Designing a minibinder against a Fur family regulator

The target is a Fur family ferric uptake transcriptional regulator from Microbacteriaceae, possibly just one domain of it. The starting binder has 63 residues.

Target sequence: MTDPRRAVLQALAEAPHASADDLHGSVSAALPGTSLQSVYNALADFTAVGLVRRIEPAGLPGLFELRVDDNHHHLICSVCGAVEDVDCVVGEAPCLTPGDAHGYAVSVAEVTFWGVCPACAAAAAS

Starting binder: SMDVLFIKDKKRKIVRALVEFKGRLYFVLFDADGRSLKFPPGRPVSPRLQRLVVREFRRRYLQ

The target's site includes the helical residues Arg5, Arg6, Leu9, Gln10, Ala13, Asp45, Phe46 and Val49, and the loop residues Met1, Gly50, Leu51 and Leu66 through Asp70. Every structure here is computed, and every binding outcome is judged from those models rather than measured.

Each variant is made from the current lead, initially the starting binder, and compared with it. Edits always refer to binder positions.

1. What does D3E/R16Y do? Binder Asp3 touches target Met1 and hydrogen-bonds to its backbone. Binder Arg16 lies against target Leu51 and Leu66 and hydrogen-bonds to the Arg67 backbone. Result: predicted affinity is lower, and the lead stays. Glu3 keeps only its hydrogen bond, while Tyr16 reaches target Val68 but loses the bond to Arg67. Binder Glu20 and Leu25 also let go of target Arg5. The lost polar contacts may outweigh the added ring.

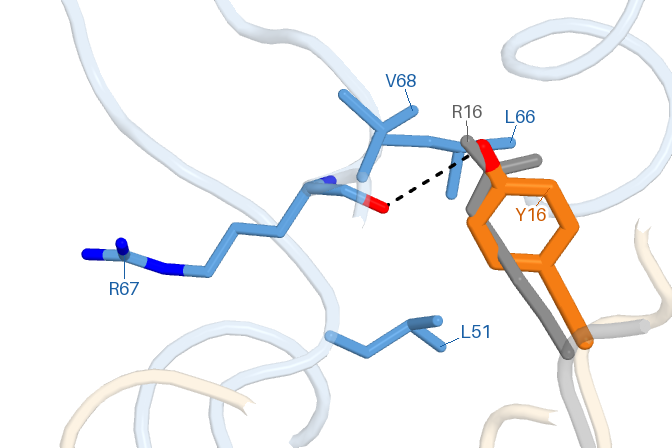
R16Y beside target Leu51, Leu66, Arg67 and Val68, with the old side chain gray, the new one orange and target residues blue. Throughout, dashed lines are the polar contacts of just the one model drawn; some don't hold up in repeat predictions, and the text doesn't count them.

2. How does K10P/R43S fare? Both positions are in binder loops: Lys10 has no steady target contact, and Arg43 only grazes target Ala48 and Val49. Result: the pair is predicted to be helpful and becomes the current lead. Neither new residue holds the target, but binder Arg12 moves from target Val68 to Arg67, and binder Arg16 now bonds to the Leu66 backbone. Proline may stiffen its loop, though the contacts give no clear explanation.

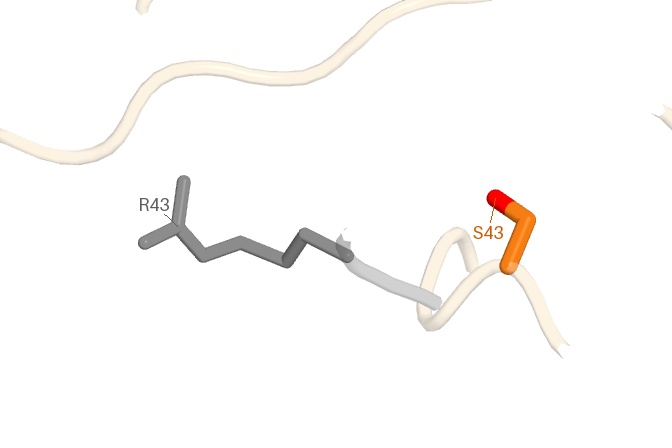
Close-up of R43S, with no target residue near enough to draw.

3. What happens with L18M/E20Y? On the binder's second strand, Leu18 nestles among target Met1, Leu9, Phe46 and Leu51. Binder Glu20 forms a salt bridge with target Arg5 and bonds to the Met1 backbone. Result: predicted affinity is far lower, and the variant cannot be placed reliably. Tyrosine cannot form that salt bridge, and methionine may fit the hydrophobic patch less well; either could be responsible.

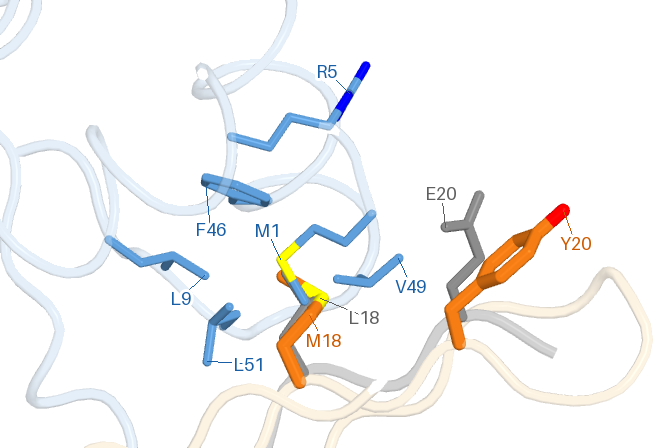
L18M/E20Y with target Met1, Arg5, Leu9, Phe46, Val49 and Leu51.

4. What follows from I7Y/R16A? Binder Ile7, on the first strand, touches target Leu9 and Leu66. In this lead, binder Arg16 holds target Leu66 and forms a salt bridge with Asp69. Result: the edits are predicted to be very harmful. Tyr7 touches only target Ala13, and Ala16 merely brushes Leu51 and Val68. Arginine's polar links are gone, and tyrosine may be too bulky to sit against the leucines.

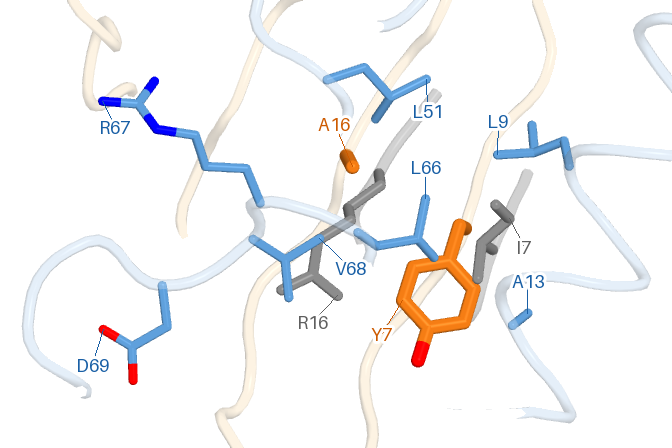
I7Y/R16A with target Leu9, Ala13, Leu51 and Leu66 through Asp69.

5. What is the effect of L5M/I7V? On the binder's first strand, Leu5 rests against target Arg6 and Leu9, and Ile7 against Leu9 and Leu66. Result: predicted affinity is higher, and both edits are carried forward. Met5 keeps leucine's partners and adds target Met1, while Val7 trades Leu66 for Ala13. Binder Leu18 also reaches target Arg5. A longer, flexible side chain beside a smaller one may seat the strand more closely against the helix.

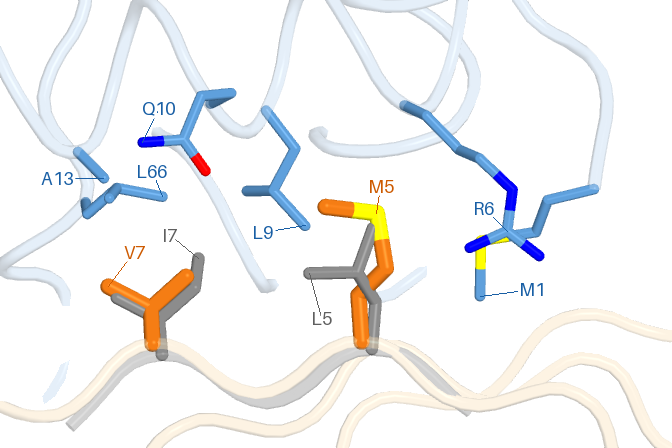
L5M/I7V with target Met1, Arg6, Leu9, Gln10, Ala13 and Leu66.

6. How does I14V/S43R compare? Binder Ile14, on the second strand, just brushes target Asp69, and binder Ser43 has no steady partner. Result: the pair is predicted to be harmful. Val14 makes no lasting contact, the restored Arg43 grazes target Val49, and binder Phe39 loses target Val68. With so little direct contact involved, the effect may be indirect.

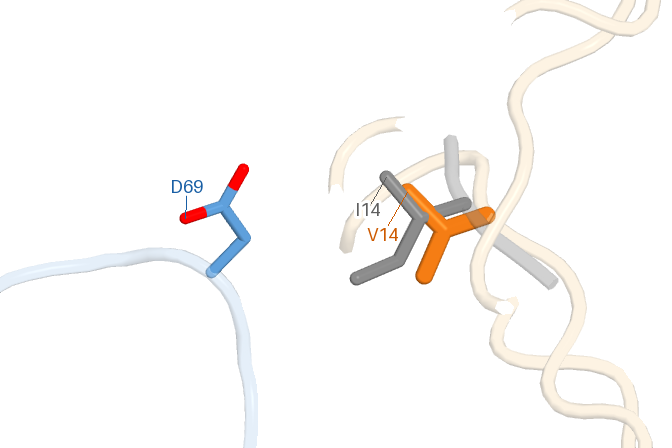
I14V beside target Asp69.

7. What does M5R/V19I bring? Binder Met5 lies against target Met1, Arg6 and Leu9, while binder Val19 only skims Met1. Result: predicted affinity is much lower, with no dependable model of the complex. A positive charge at binder position 5 would face both target Arg6 and the hydrophobic Leu9. That is a plausible mismatch, although V19I may contribute.

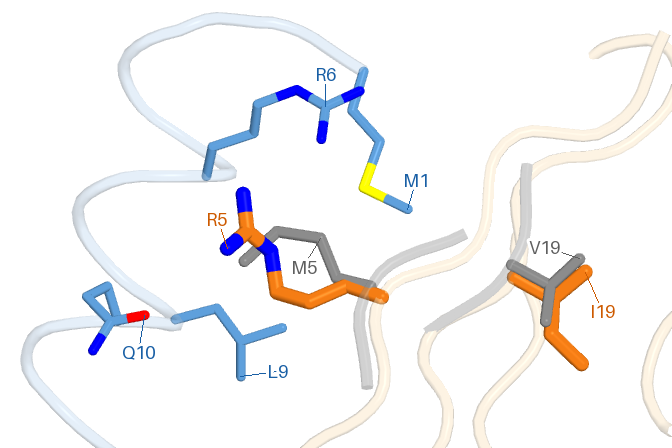
M5R/V19I with target Met1, Arg6, Leu9 and Gln10.

8. What about I14V/P40H? Binder Ile14 lightly touches target Asp69, and Pro40, in a binder loop, lightly touches target Val49. Result: predicted affinity is lower. Neither replacement makes steady contact. Binder Arg16 gains target Leu51 but loses its salt bridge with Asp69, and binder Phe27 and Phe39 lose target Val68. As in variant 6, which shares I14V, the hold on this target loop seems to loosen.

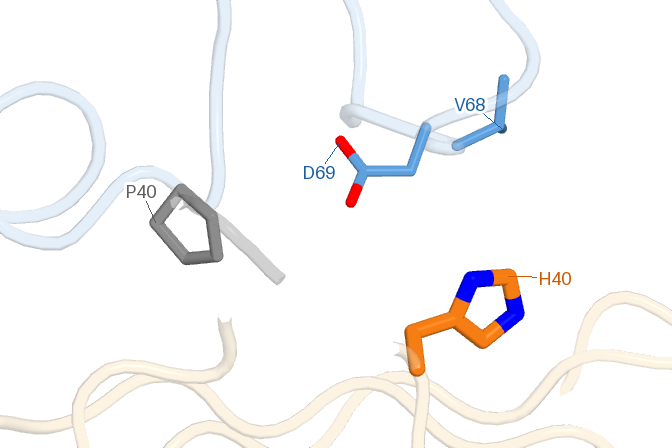
P40H with target Val68 and Asp69.

9. How does R12D/L18W turn out? Arg12, in a binder loop, lies against target Arg67 despite their like charges. Binder Leu18 touches target Met1, Arg5, Leu9, Phe46 and Leu51. Result: the pair is predicted to be strongly harmful, and no trustworthy binding arrangement emerges. Aspartate might be expected to suit Arg67, but tryptophan probably crowds the space that leucine fills. Their effects cannot be separated.

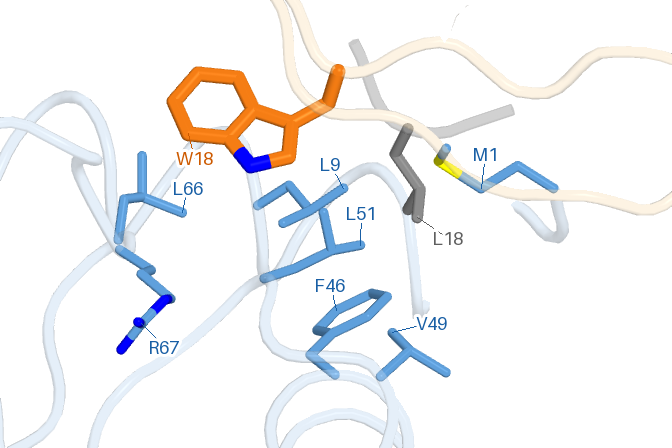
L18W with target Met1, Leu9, Phe46, Val49, Leu51, Leu66 and Arg67.

10. What comes of S36I/Q50R? Neither Ser36, in a binder loop, nor Gln50, in the binder's helix, touches the target steadily. Result: the edits are predicted to be harmless but bring no clear gain, so the lead stays. Both new residues remain off the interface. Among several shifts, target Asp69 swaps its salt bridge from binder Arg16 to binder Lys38, and these changes may cancel out.

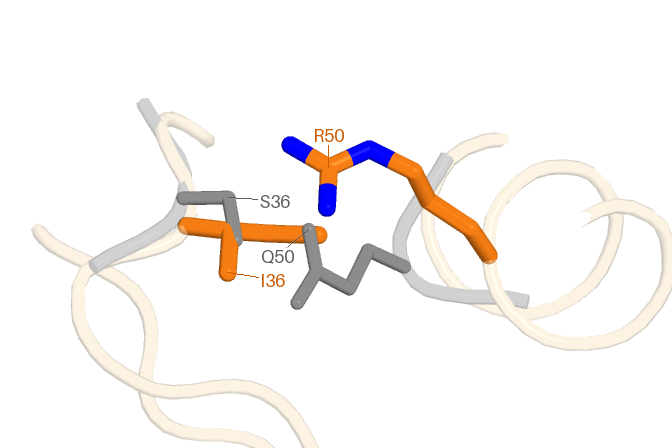
Close-up of S36I/Q50R, with no target residue near enough to draw.

11. What does V19I/F27L do? Binder Val19 skims target Met1, and Phe27, on the binder's third strand, covers target Val49, Gly50, Leu51 and Val68. Result: predicted affinity is far lower. Ile19 has no steady partner, and Leu27 no longer reaches Val68. Binder Asp9 also comes near the like-charged target Asp70. Leucine may cover this surface less well than phenylalanine, but V19I could also be responsible.

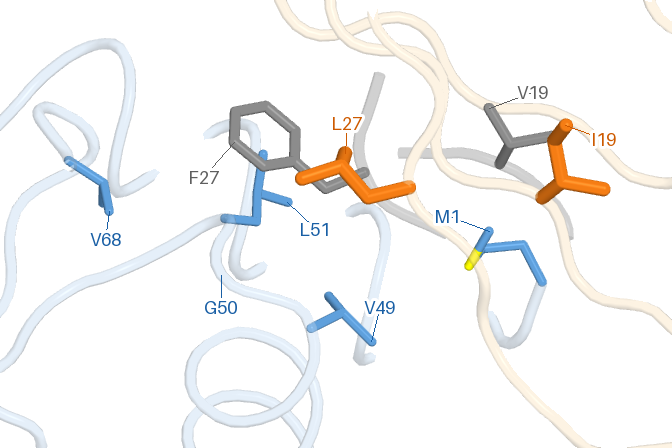
V19I/F27L with target Met1, Val49, Gly50, Leu51 and Val68.

12. How does V4I/M5L fare? On the first strand, binder Val4 grazes target Met1, and binder Met5 touches Met1, Arg6 and Leu9. Result: the pair is predicted to be very harmful. Ile4 makes no steady contact, Leu5 loses target Met1, and binder Asp3 loses a salt bridge with target Arg6. This agrees with variant 5 in suggesting that methionine's reach matters, though neither variant isolates it.

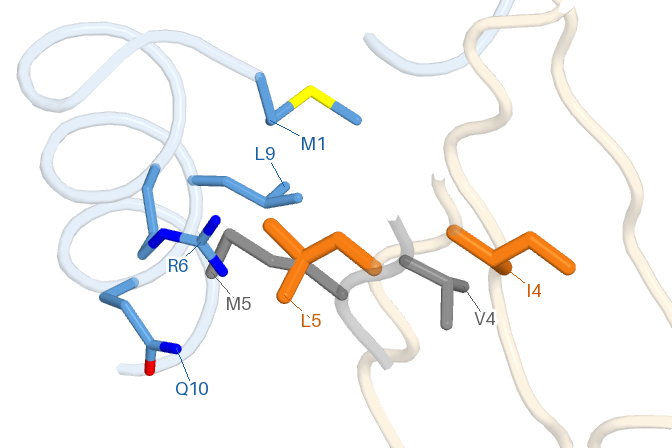
V4I/M5L with target Met1, Arg6, Leu9 and Gln10.

13. What happens with R16A/F39Y? Binder Arg16 holds target Leu66 and Asp69, while Phe39, in a binder loop, leans on target Val68 and Asp69. Result: predicted affinity drops sharply. The binder shifts position, Ala16 only grazes target Leu51 and Val68, and Tyr39 has no steady contact. A new salt bridge from binder Arg12 to target Asp87 does not compensate. Together with variants 1 and 4, this suggests that arginine at position 16 helps secure the target loop.

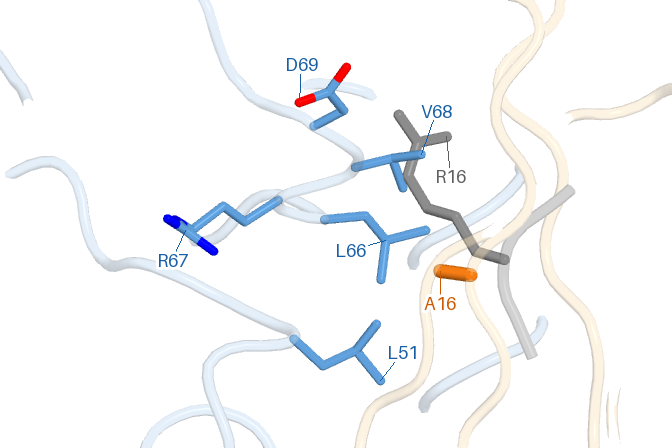
R16A with target Leu51 and Leu66 through Asp69.

14. What is the effect of R12Q/L25Q? Binder Arg12 touches target Arg67, and Leu25, on the binder's third strand, rests against target Arg5 and Asp45. Result: predicted affinity is much lower, and the binder's placement is uncertain. Leucine probably covers the carbon portions of those charged side chains better than polar glutamine can. However, both variants that replace Arg12 fare badly, so it may matter too.

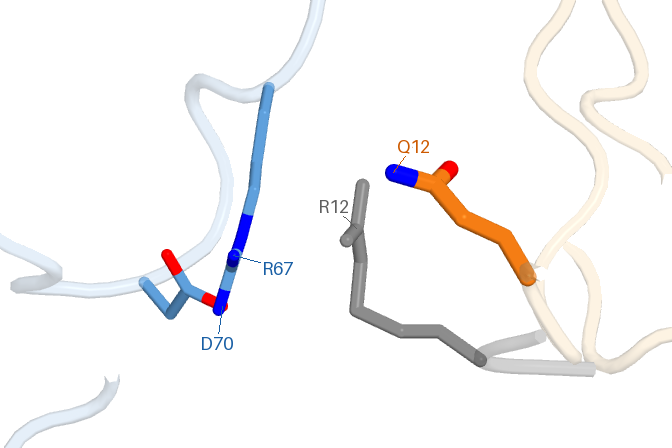
R12Q with target Arg67 and Asp70.

15. How does E20Q/Y26F compare? Binder Glu20 pairs with target Arg5 and bonds to the Met1 backbone, while binder Tyr26 just brushes target Val49. Result: these edits are predicted to be highly harmful, leaving no reliable model of binding. Glutamine keeps glutamate's shape but not its charge. As in variant 3, losing the salt bridge is a likely cause, though the missing tyrosine hydroxyl could contribute.

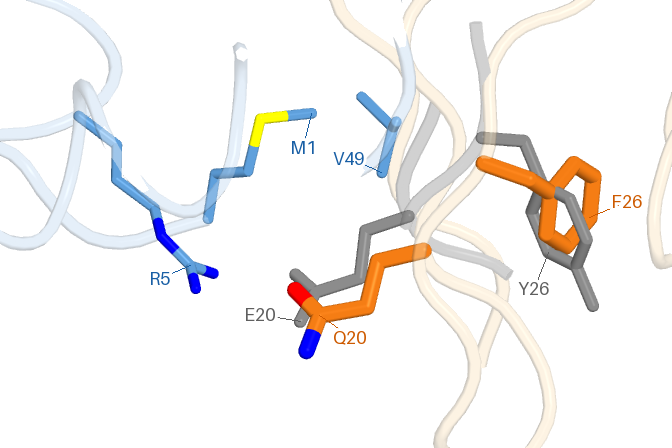
E20Q/Y26F with target Met1, Arg5 and Val49.

16. What follows from V4A/L18P? Binder Val4 skims target Met1, and binder Leu18 fills the patch around target Leu9, Phe46 and Leu51. Result: predicted affinity is far lower, and the model settles on no convincing placement. Proline lacks both leucine's reach and the backbone NH used in strand pairing, so it may disrupt the sheet as well as the interface. V4A is not tested alone.

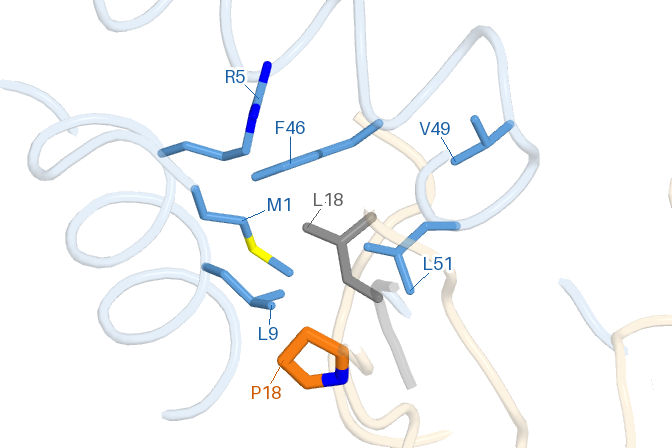
L18P with target Met1, Arg5, Leu9, Phe46, Val49 and Leu51.

17. What does V19I/F27W bring? Binder Val19 grazes target Met1, and binder Phe27 spans target Val49, Gly50, Leu51 and Val68. Result: the pair is predicted to be very harmful. Trp27 gains a hydrogen bond to the target's Val49 backbone but loses Val68, and binder Phe39 loses Val68 and Asp69. The larger ring may displace its neighbours. Yet Ile19, again without steady contact, is present in variants 7 and 11 too and could underlie all these losses.

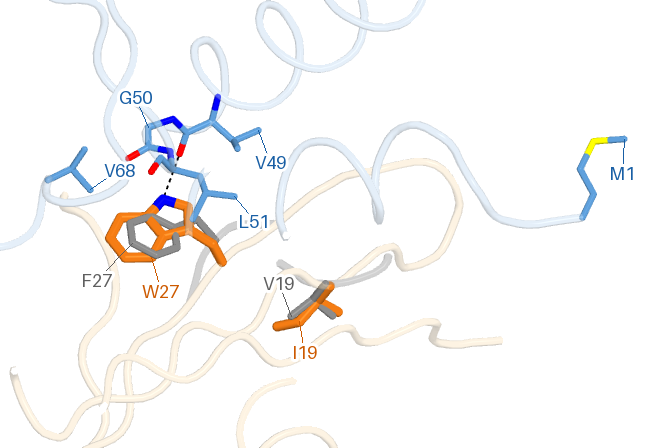
V19I/F27W with target Met1, Val49, Gly50, Leu51 and Val68.

The best design overall is variant 5, carrying L5M/I7V/K10P/R43S. Its predicted affinity is far higher than the starting binder's, and its interface is modelled with confidence.

Final binder: SMDVMFVKDPKRKIVRALVEFKGRLYFVLFDADGRSLKFPPGSPVSPRLQRLVVREFRRRYLQ

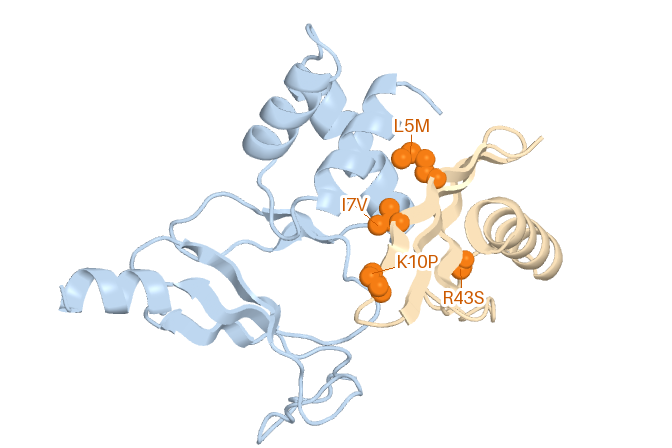
The whole final complex, with the target pale blue, the binder pale orange and the side chains that differ from the start as orange spheres.

What does this target want from a binder? The predictions favor a sheet of closely fitted hydrophobic side chains: binder Leu18 against target Leu9, Phe46 and Leu51, binder Met5 and Val7 along the helix bearing target Leu9, and binder Phe27 across target Val49 to Leu51 and Val68. Binder Leu25 covers target Arg5 and Asp45, and binder Phe39 meets target Val68 and Asp69.

Around this core, they favor complementary charges: binder Asp3 for target Arg6, binder Glu20 for target Arg5, and binder Arg16 for target Asp69 and the Leu66 backbone. The favored loops carry Pro10, Arg12 and Ser43.

The models argue against replacing binder Leu18 or Phe27, neutralizing Glu20, removing Arg16, or putting a positive charge at position 5 or a large ring at position 7. Even the conservative I14V and V19I appear only in variants with lower predicted affinity. Because all edits come in pairs, each preference for a single position remains an inference.